# Fitting a nanobody to a bacterial acetyltransferase

How does one small protein cover a surface that is oily in some places and charged in others? This site on a bacterial acetyltransferase mixes aliphatic and aromatic side chains with loops bearing arginine and glutamate. A binder must bury the oily groups without leaving the charged ones short of partners. The structures here are computed, and every effect on binding is a prediction drawn from them, not a measurement.

The target sequence: MRVWKMDIGEGAIISRSAKLDKTNPRGIHIGKYSVVAFGAAILTHDWVNDRNRDVRIGDNCFIGAHAIILPGVTIGDNCIVSAASVVARDIPAGSLVAGNPARVVESNVKTTHYGIRVRERIEPPESHYVESRNPAEPRQR

The starting nanobody: QVQLVESGGGLVQAEGSLRLSCLVSGDIGGRNIMGWYRQAPGKQREFVARIILDMATEYADSVRGRFTISKDNSKKTLYLQMGSLQPEDTAVYYCRLEFDGYYWGQGTQVTVSS

The two are predicted to dock like this:
Amino acid sequence: MRVWKMDIGEGAIISRSAKLDKTNPRGIHIGKYSVVAFGAAILTHDWVNDRNRDVRIGDNCFIGAHAIILPGVTIGDNCIVSAASVVARDIPAGSLVAGNPARVVESNVKTTHYGIRVRERIEPPESHYVESRNPAEPRQR
Amino acid sequence: QVQLVESGGGLVQAEGSLRLSCLVSGDIGGRNIMGWYRQAPGKQREFVARIILDMATEYADSVRGRFTISKDNSKKTLYLQMGSLQPEDTAVYYCRLEFDGYYWGQGTQVTVSS
Repeated sequence: MRVWKMDIGEGAIISRSAKLDKTNPRGIHIGKYSVVAFGAAILTHDWVNDRNRDVRIGDNCFIGAHAIILPGVTIGDNCIVSAASVVARDIPAGSLVAGNPARVVESNVKTTHYGIRVRERIEPPESHYVESRNPAEPRQR
Repeated sequence: QVQLVESGGGLVQAEGSLRLSCLVSGDIGGRNIMGWYRQAPGKQREFVARIILDMATEYADSVRGRFTISKDNSKKTLYLQMGSLQPEDTAVYYCRLEFDGYYWGQGTQVTVSS
């Protein structure tokens, strides 16, 4: 994959079945700890106008199964794109989007790594360890 | 409300095997991280293994090759198959869930005698 030179952030998980547009691989930017689920497509060439247009996906996002991200779209941090959505315009950070064309259905969404939602929850008090900022890497003592 | 209940701990001789189970009560969907942590007396709780979004598995270096994490979504159960157990694996083992927050079980004791 080094020959494709895609900009894939640390800790991102990309399904083997995701369709990352190889016509313009340098136009693909995926933030840290974001997920591209199975069958999702990231398109960076606008065939209608025969132009390359970058796609930028922020940190801590979840791009749902079979979602389609159209050329030139920027998705902010902490976004959840519902399965089978078609994202045709920029999405503000902290959004849950759905549909074709995708629309914001919820704002002020908070996520941690891999686009997992966070709500107010108090952990049991018996815990004495410090939670890693990266859940995939345990904190060294 | 989501609750986690571990079971399957016990006393086992070195080089033995145990299988831990973690039953999840409640509806958690598919977008979650489930894992196992352990805490020996006087030590901080440490990561053992996890399954991320049913897409990836990770293991602590100290258990790689000896432990296997798996889950059965139809039974809402996470497993840890522990093989080639050594006395240093002695700890309370905790199930952890990341789903709309963080959840811990009460723990199950594993004791490995030499």

Numbering runs sequentially along each chain, not by an antibody scheme. Each round makes replacements in the nanobody and compares the result with the reference, the best design so far.

## CDR2 and its partner loops

What happens with Met55Tyr? The binder's Met55, in CDR2, rests against the target's Ile13, Ser15 and Val35. The predicted effect is negative, and the variant cannot be placed with confidence. Methionine can bend to fit a surface, which a rigid ring probably cannot do here.

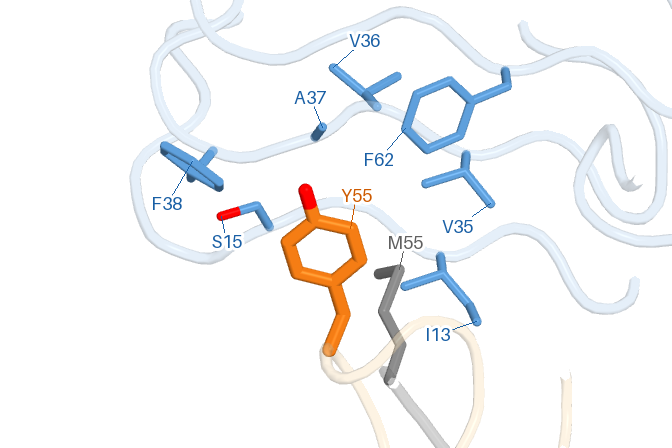
Met55Tyr near the target's Ile13, Ser15 and Val35, with the old side chain gray, the new one orange and target residues blue. The close-ups each come from a single predicted structure, whose polar contacts are dashed; the text follows the consensus of the predictions, so the two can differ.

How about Ile33Pro/Glu58Leu? Ile33 in CDR1 lies against the target's Tyr114 and Ile116, while Glu58 in CDR2 only grazes its Ala136. The pair is expected to hurt. No reliable pose emerges. Proline removes a backbone NH and may distort the loop, but either replacement could be responsible.

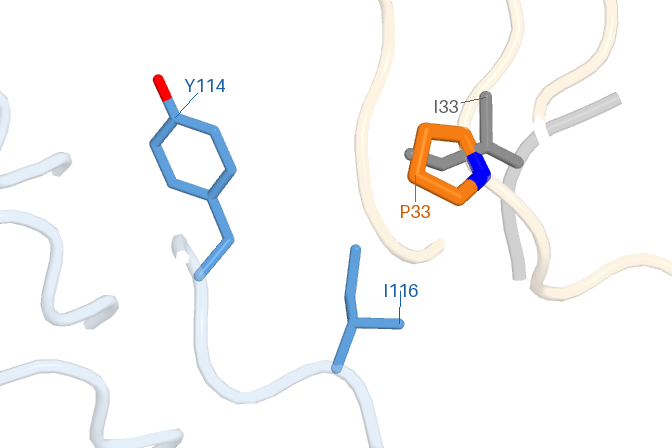
Ile33Pro beside the target's Tyr114 and Ile116.

What does Glu58Gln/Tyr102Trp do? Glu58 has that faint contact with the target's Ala136, and Tyr102 in CDR3 just reaches its Thr112. The predicted effect is positive, making this the new reference. In a shifted pose, Gln58 hydrogen-bonds to the target's Asn134 backbone and packs against Ala136, while Trp102 covers the target's Val118, Ile122 and Glu123. The binder's framework Tyr37 also gains contacts with the target's Tyr129 and Glu131. An amide donor and a broader ring both plausibly contribute.

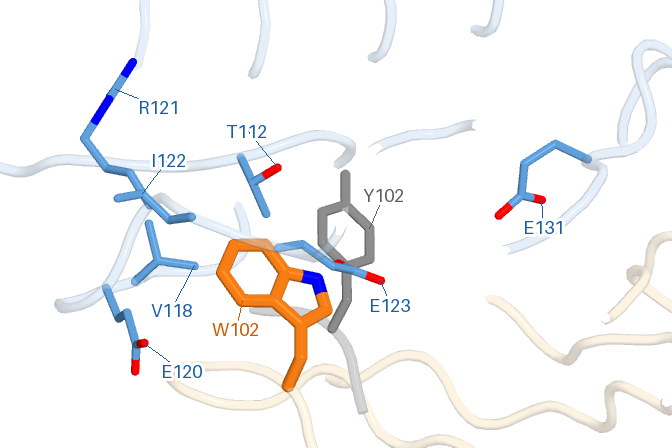
Tyr102Trp among the target's Thr112, Val118, Ile122 and Glu123.

Where does Leu53Ser/Thr57Ile/Arg96Val lead? In CDR2, Leu53 nestles among the target's Val35, Phe62, Tyr114 and Ile116, and Thr57 pairs backbones with its Glu137 and leans on its Arg139. Arg96 in CDR3 forms a salt bridge to the target's Glu123. The set is expected to hurt badly, leaving no trustworthy pose. Losing hydrophobic bulk and a charge pair at once may explain it, though the costs cannot be separated.

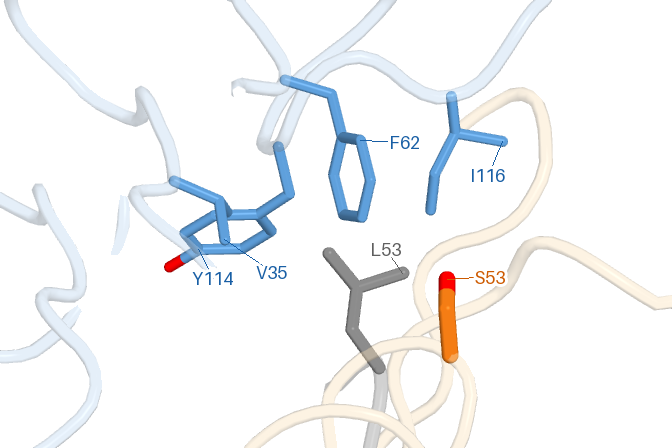
Leu53Ser among the target's Val35, Phe62, Tyr114 and Ile116.

And Met55Phe/Gln58Glu/Trp102Gly? Met55 now touches the target's Ile13, Ser15, Val35 and Ala37 and pairs backbones with Arg139. Gln58 holds the target's Asn134 and Ala136, and Trp102 its Val118, Ile122 and Glu123. The predicted effect is negative. The nanobody binds in a different orientation, where Phe55 keeps only the target's Ile13, Glu58 brushes its Tyr114, and Gly102 has no stable partner. Lost packing is a likely cause, shared among the replacements in unknown measure.

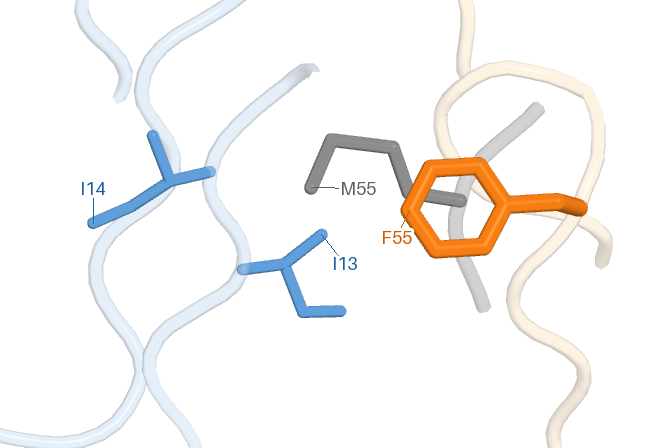
Met55Phe near the target's Ile13 and Ile14, with the old binder laid onto the variant's pose.

## The patch around the target's Phe62 and Tyr114

How does Ile52Phe/Leu53Ile fare? Ile52 in CDR2 contacts the target's Ile13 and Tyr114, next to Leu53 in its hydrophobic cluster. Here the predicted effect is strongly negative, and the model cannot settle on a placement. Both new residues are oily, so shape is the likelier issue: one adds a ring, and the other moves a branch toward the backbone.

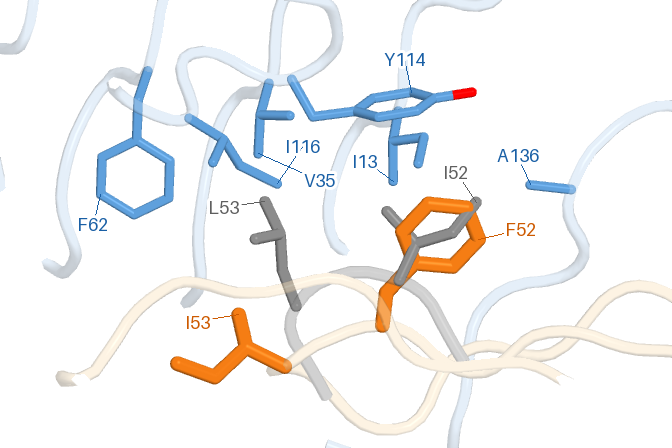
Ile52Phe/Leu53Ile laid onto the reference pose, near the target's Ile13, Val35, Phe62 and Tyr114.

What about Leu53Phe alone? The leucine sits against the target's Val35, Phe62, Tyr114 and Ile116. This replacement is expected to hurt, and its pose is uncertain. Because nothing else changes, the effect belongs to position 53, where a flat ring seems a poor match for the space.

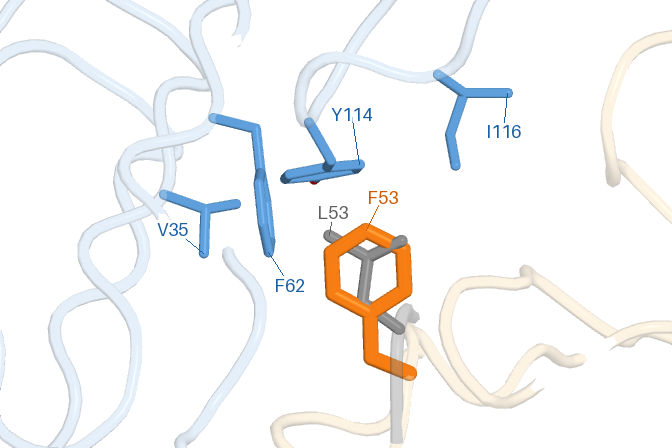
Leu53Phe with the target's Val35, Phe62, Tyr114 and Ile116.

What follows from Asp54Gln? Asp54 in CDR2 forms a salt bridge with the target's Arg139. The predicted effect is negative. Gln54 finds no lasting partner, and the binder's Ala56 loses touch with the target's Ile13. A neutral amide cannot supply the charge pair, which may also steady the loop.

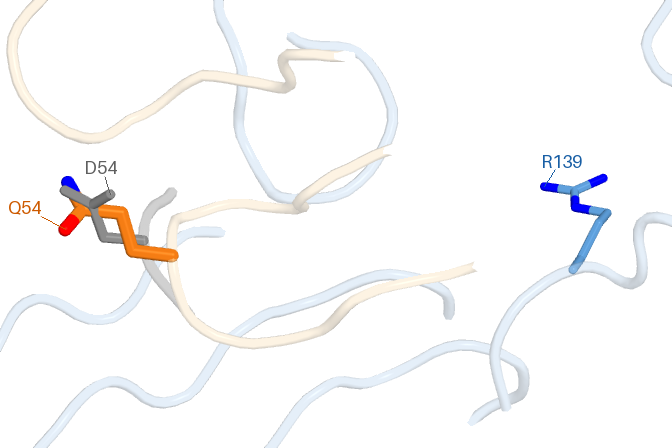
Asp54Gln beside the target's Arg139.

How does the complex respond to Arg31Asn/Ile52Leu? Arg31 in CDR1 lies on the target's Phe62, and Ile52 on its Ile13 and Tyr114. Together these are expected to hurt severely, with no dependable pose. Asparagine may be too short to cover the ring, or position 52 may need isoleucine's particular branching.

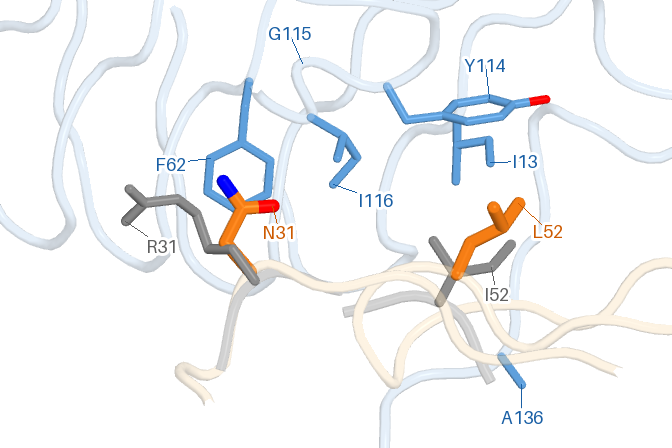
Arg31Asn/Ile52Leu near the target's Ile13, Phe62 and Tyr114.

What does Leu53Met bring? Again the leucine starts against the target's Val35, Phe62, Tyr114 and Ile116. The predicted effect is about neutral, so the reference stands. Met53 gives up Val35 but keeps the others. A flexible, oily chain of similar size can apparently adapt where phenylalanine, and perhaps serine and isoleucine, cannot.

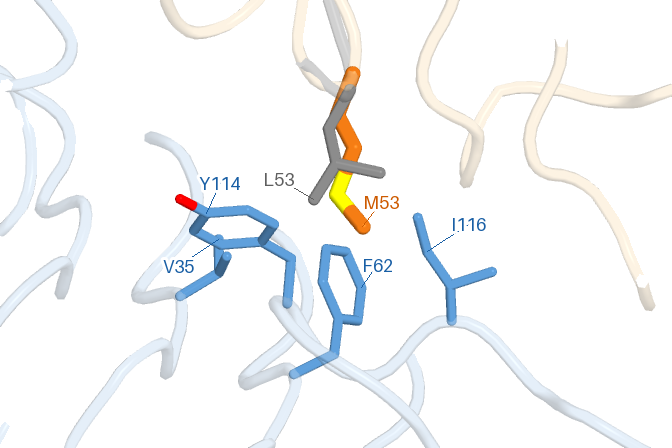
Leu53Met amid the target's Val35, Phe62, Tyr114 and Ile116.

## CDR3, CDR1 and the target's stretch from Thr112 to Arg119

What comes of Tyr59Trp/Glu98Val/Asp100Gly? The backbone of Tyr59 in CDR2 hydrogen-bonds to the target's Asn134. In CDR3, Glu98 skims the target's Thr112 and Ile116, and Asp100 packs against its Arg119 in a salt bridge. The combination is expected to help and becomes the reference. Trp59 and Val98 keep their predecessors' contacts, while Gly100 makes backbone hydrogen bonds with the target's Arg117 and Arg119. The binder's Trp102 gains the target's Thr112, and Met55 loses its Ile13. Glycine may let the backbones approach closely enough to repay the lost salt bridge, but it is not tested alone.

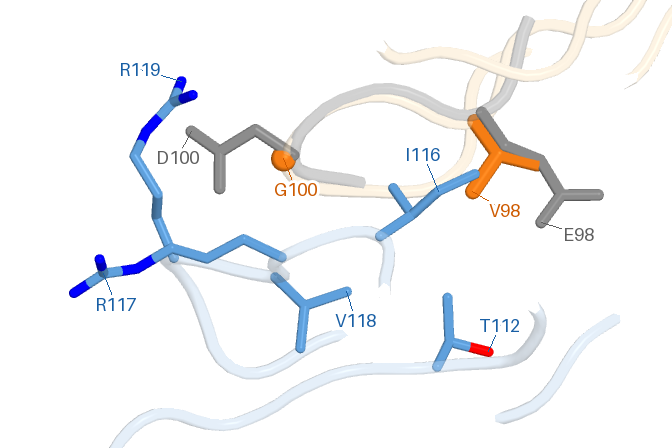
Glu98Val/Asp100Gly along the target's Thr112, Ile116, Arg117 and Arg119.

What should we expect of Asn32Asp/Leu53Tyr? Asn32 in CDR1 hardly reaches the target's Ile116, while Leu53 still meets its Val35, Phe62, Tyr114 and Ile116. The predicted effect is strongly negative, and no convincing placement is found. Tyrosine may misfit as phenylalanine seems to, and a new charge beside an oily patch could add to the cost.

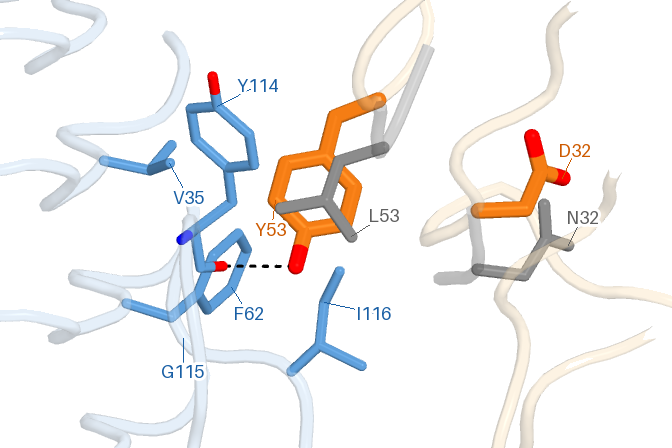
Asn32Asp/Leu53Tyr near the target's Val35, Phe62, Tyr114 and Ile116.

And Ile33Leu? The isoleucine contacts the target's Tyr114 and Ile116. The predicted effect is positive, and the reference takes on the leucine. Of those two, Leu33 keeps only Tyr114, but the binder's Phe99 now packs against the target's Ile116 and Arg96 against its Tyr129. Met55 loses the target's Ser15. Moving the branch outward may let neighbors settle better, although the contacts do not fully explain the gain.

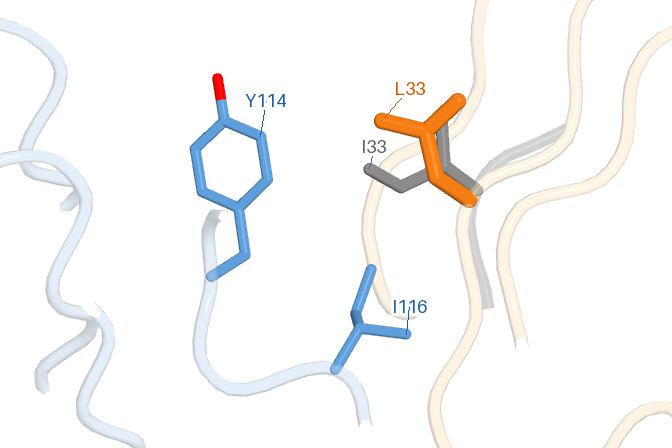
Ile33Leu beside the target's Tyr114 and Ile116.

Where does Gly100Phe/Tyr103Asp take us? Gly100 bonds through its backbone to the target's Arg117 and Arg119, and Tyr103, also in CDR3, hydrogen-bonds to that Arg119. This pair is expected to hurt greatly. The nanobody adopts another pose, in which neither new residue holds a contact. Phenylalanine may block the close backbone approach, and aspartate may lack tyrosine's reach.

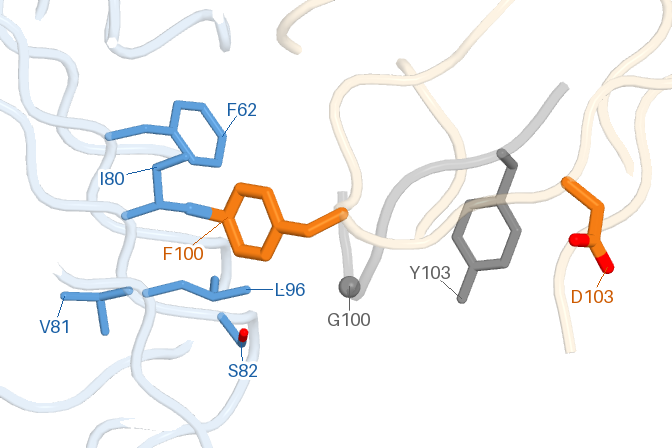
Gly100Phe/Tyr103Asp with the old binder laid onto the variant's pose, showing the target's Phe62, Ile80, Val81 and Ser82.

What does Arg31His/Ile51Phe/Arg96Leu do? Arg31 rests on the target's Phe62, Ile51 in CDR2 rests on its Arg139, and Arg96 both packs against and hydrogen-bonds to its Tyr129. The predicted effect is large and negative. In a shifted pose, His31 keeps the target's Phe62, adds Ile116 and bonds to the backbone of Tyr114 and Gly115. However, Phe51 and Leu96 have no steady partners, and framework residues Tyr37, Gln44 and Arg45 lose contacts with the target's Tyr129 or Val130. These losses seem to outweigh the local gain.

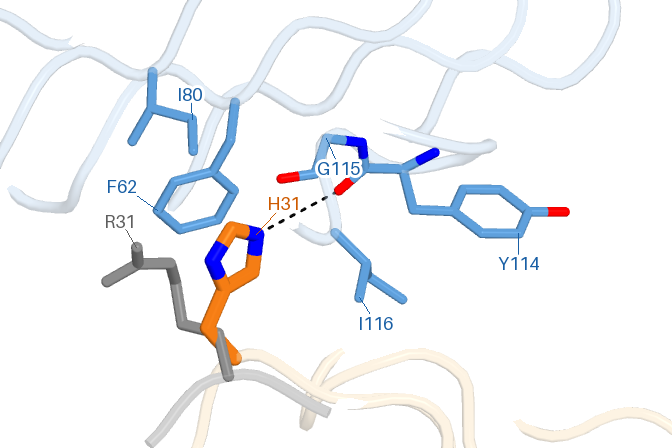
Arg31His near the target's Phe62, Tyr114, Gly115 and Ile116.

## The whole interface

The best design overall carries Ile33Leu/Glu58Gln/Tyr59Trp/Glu98Val/Asp100Gly/Tyr102Trp. It is predicted to be far better than the start, and its interface is modeled with confidence.

Its sequence: QVQLVESGGGLVQAEGSLRLSCLVSGDIGGRNLMGWYRQAPGKQREFVARIILDMATQWADSVRGRFTISKDNSKKTLYLQMGSLQPEDTAVYYCRLVFGGWYWGQGTQVTVSS

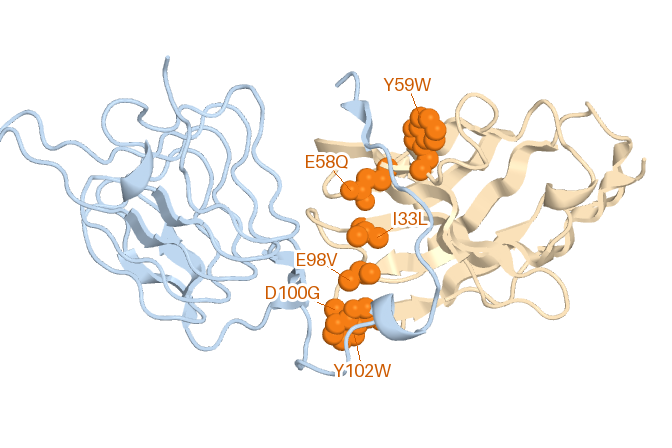
The whole complex, target pale blue and binder pale orange, with side chains that differ from the start as orange spheres.

So what does this target want? On its hydrophobic patch, from Ile13 and Val35 to Phe62 and Tyr114, the predictions favor nonaromatic, oily binder residues: Leu33, Ile52, Met55, and leucine or methionine at 53. Rings at 53 and 55 are disfavored even as single replacements. An acidic residue at 54 is preferred to glutamine, although its salt bridge does not appear in the best design's model.

Evidence elsewhere comes from grouped replacements and is less certain. It favors a broad Trp102 over the target's Val118 and Ile122, Gly100 and Tyr103 beside its Arg119, and a neutral Gln58 by its Ala136. It also supports keeping the long Arg96 and the framework contacts along the target's Tyr129 to Glu131. Above all, the predictions favor matching shape as well as chemistry, and avoiding bulk where the two backbones meet.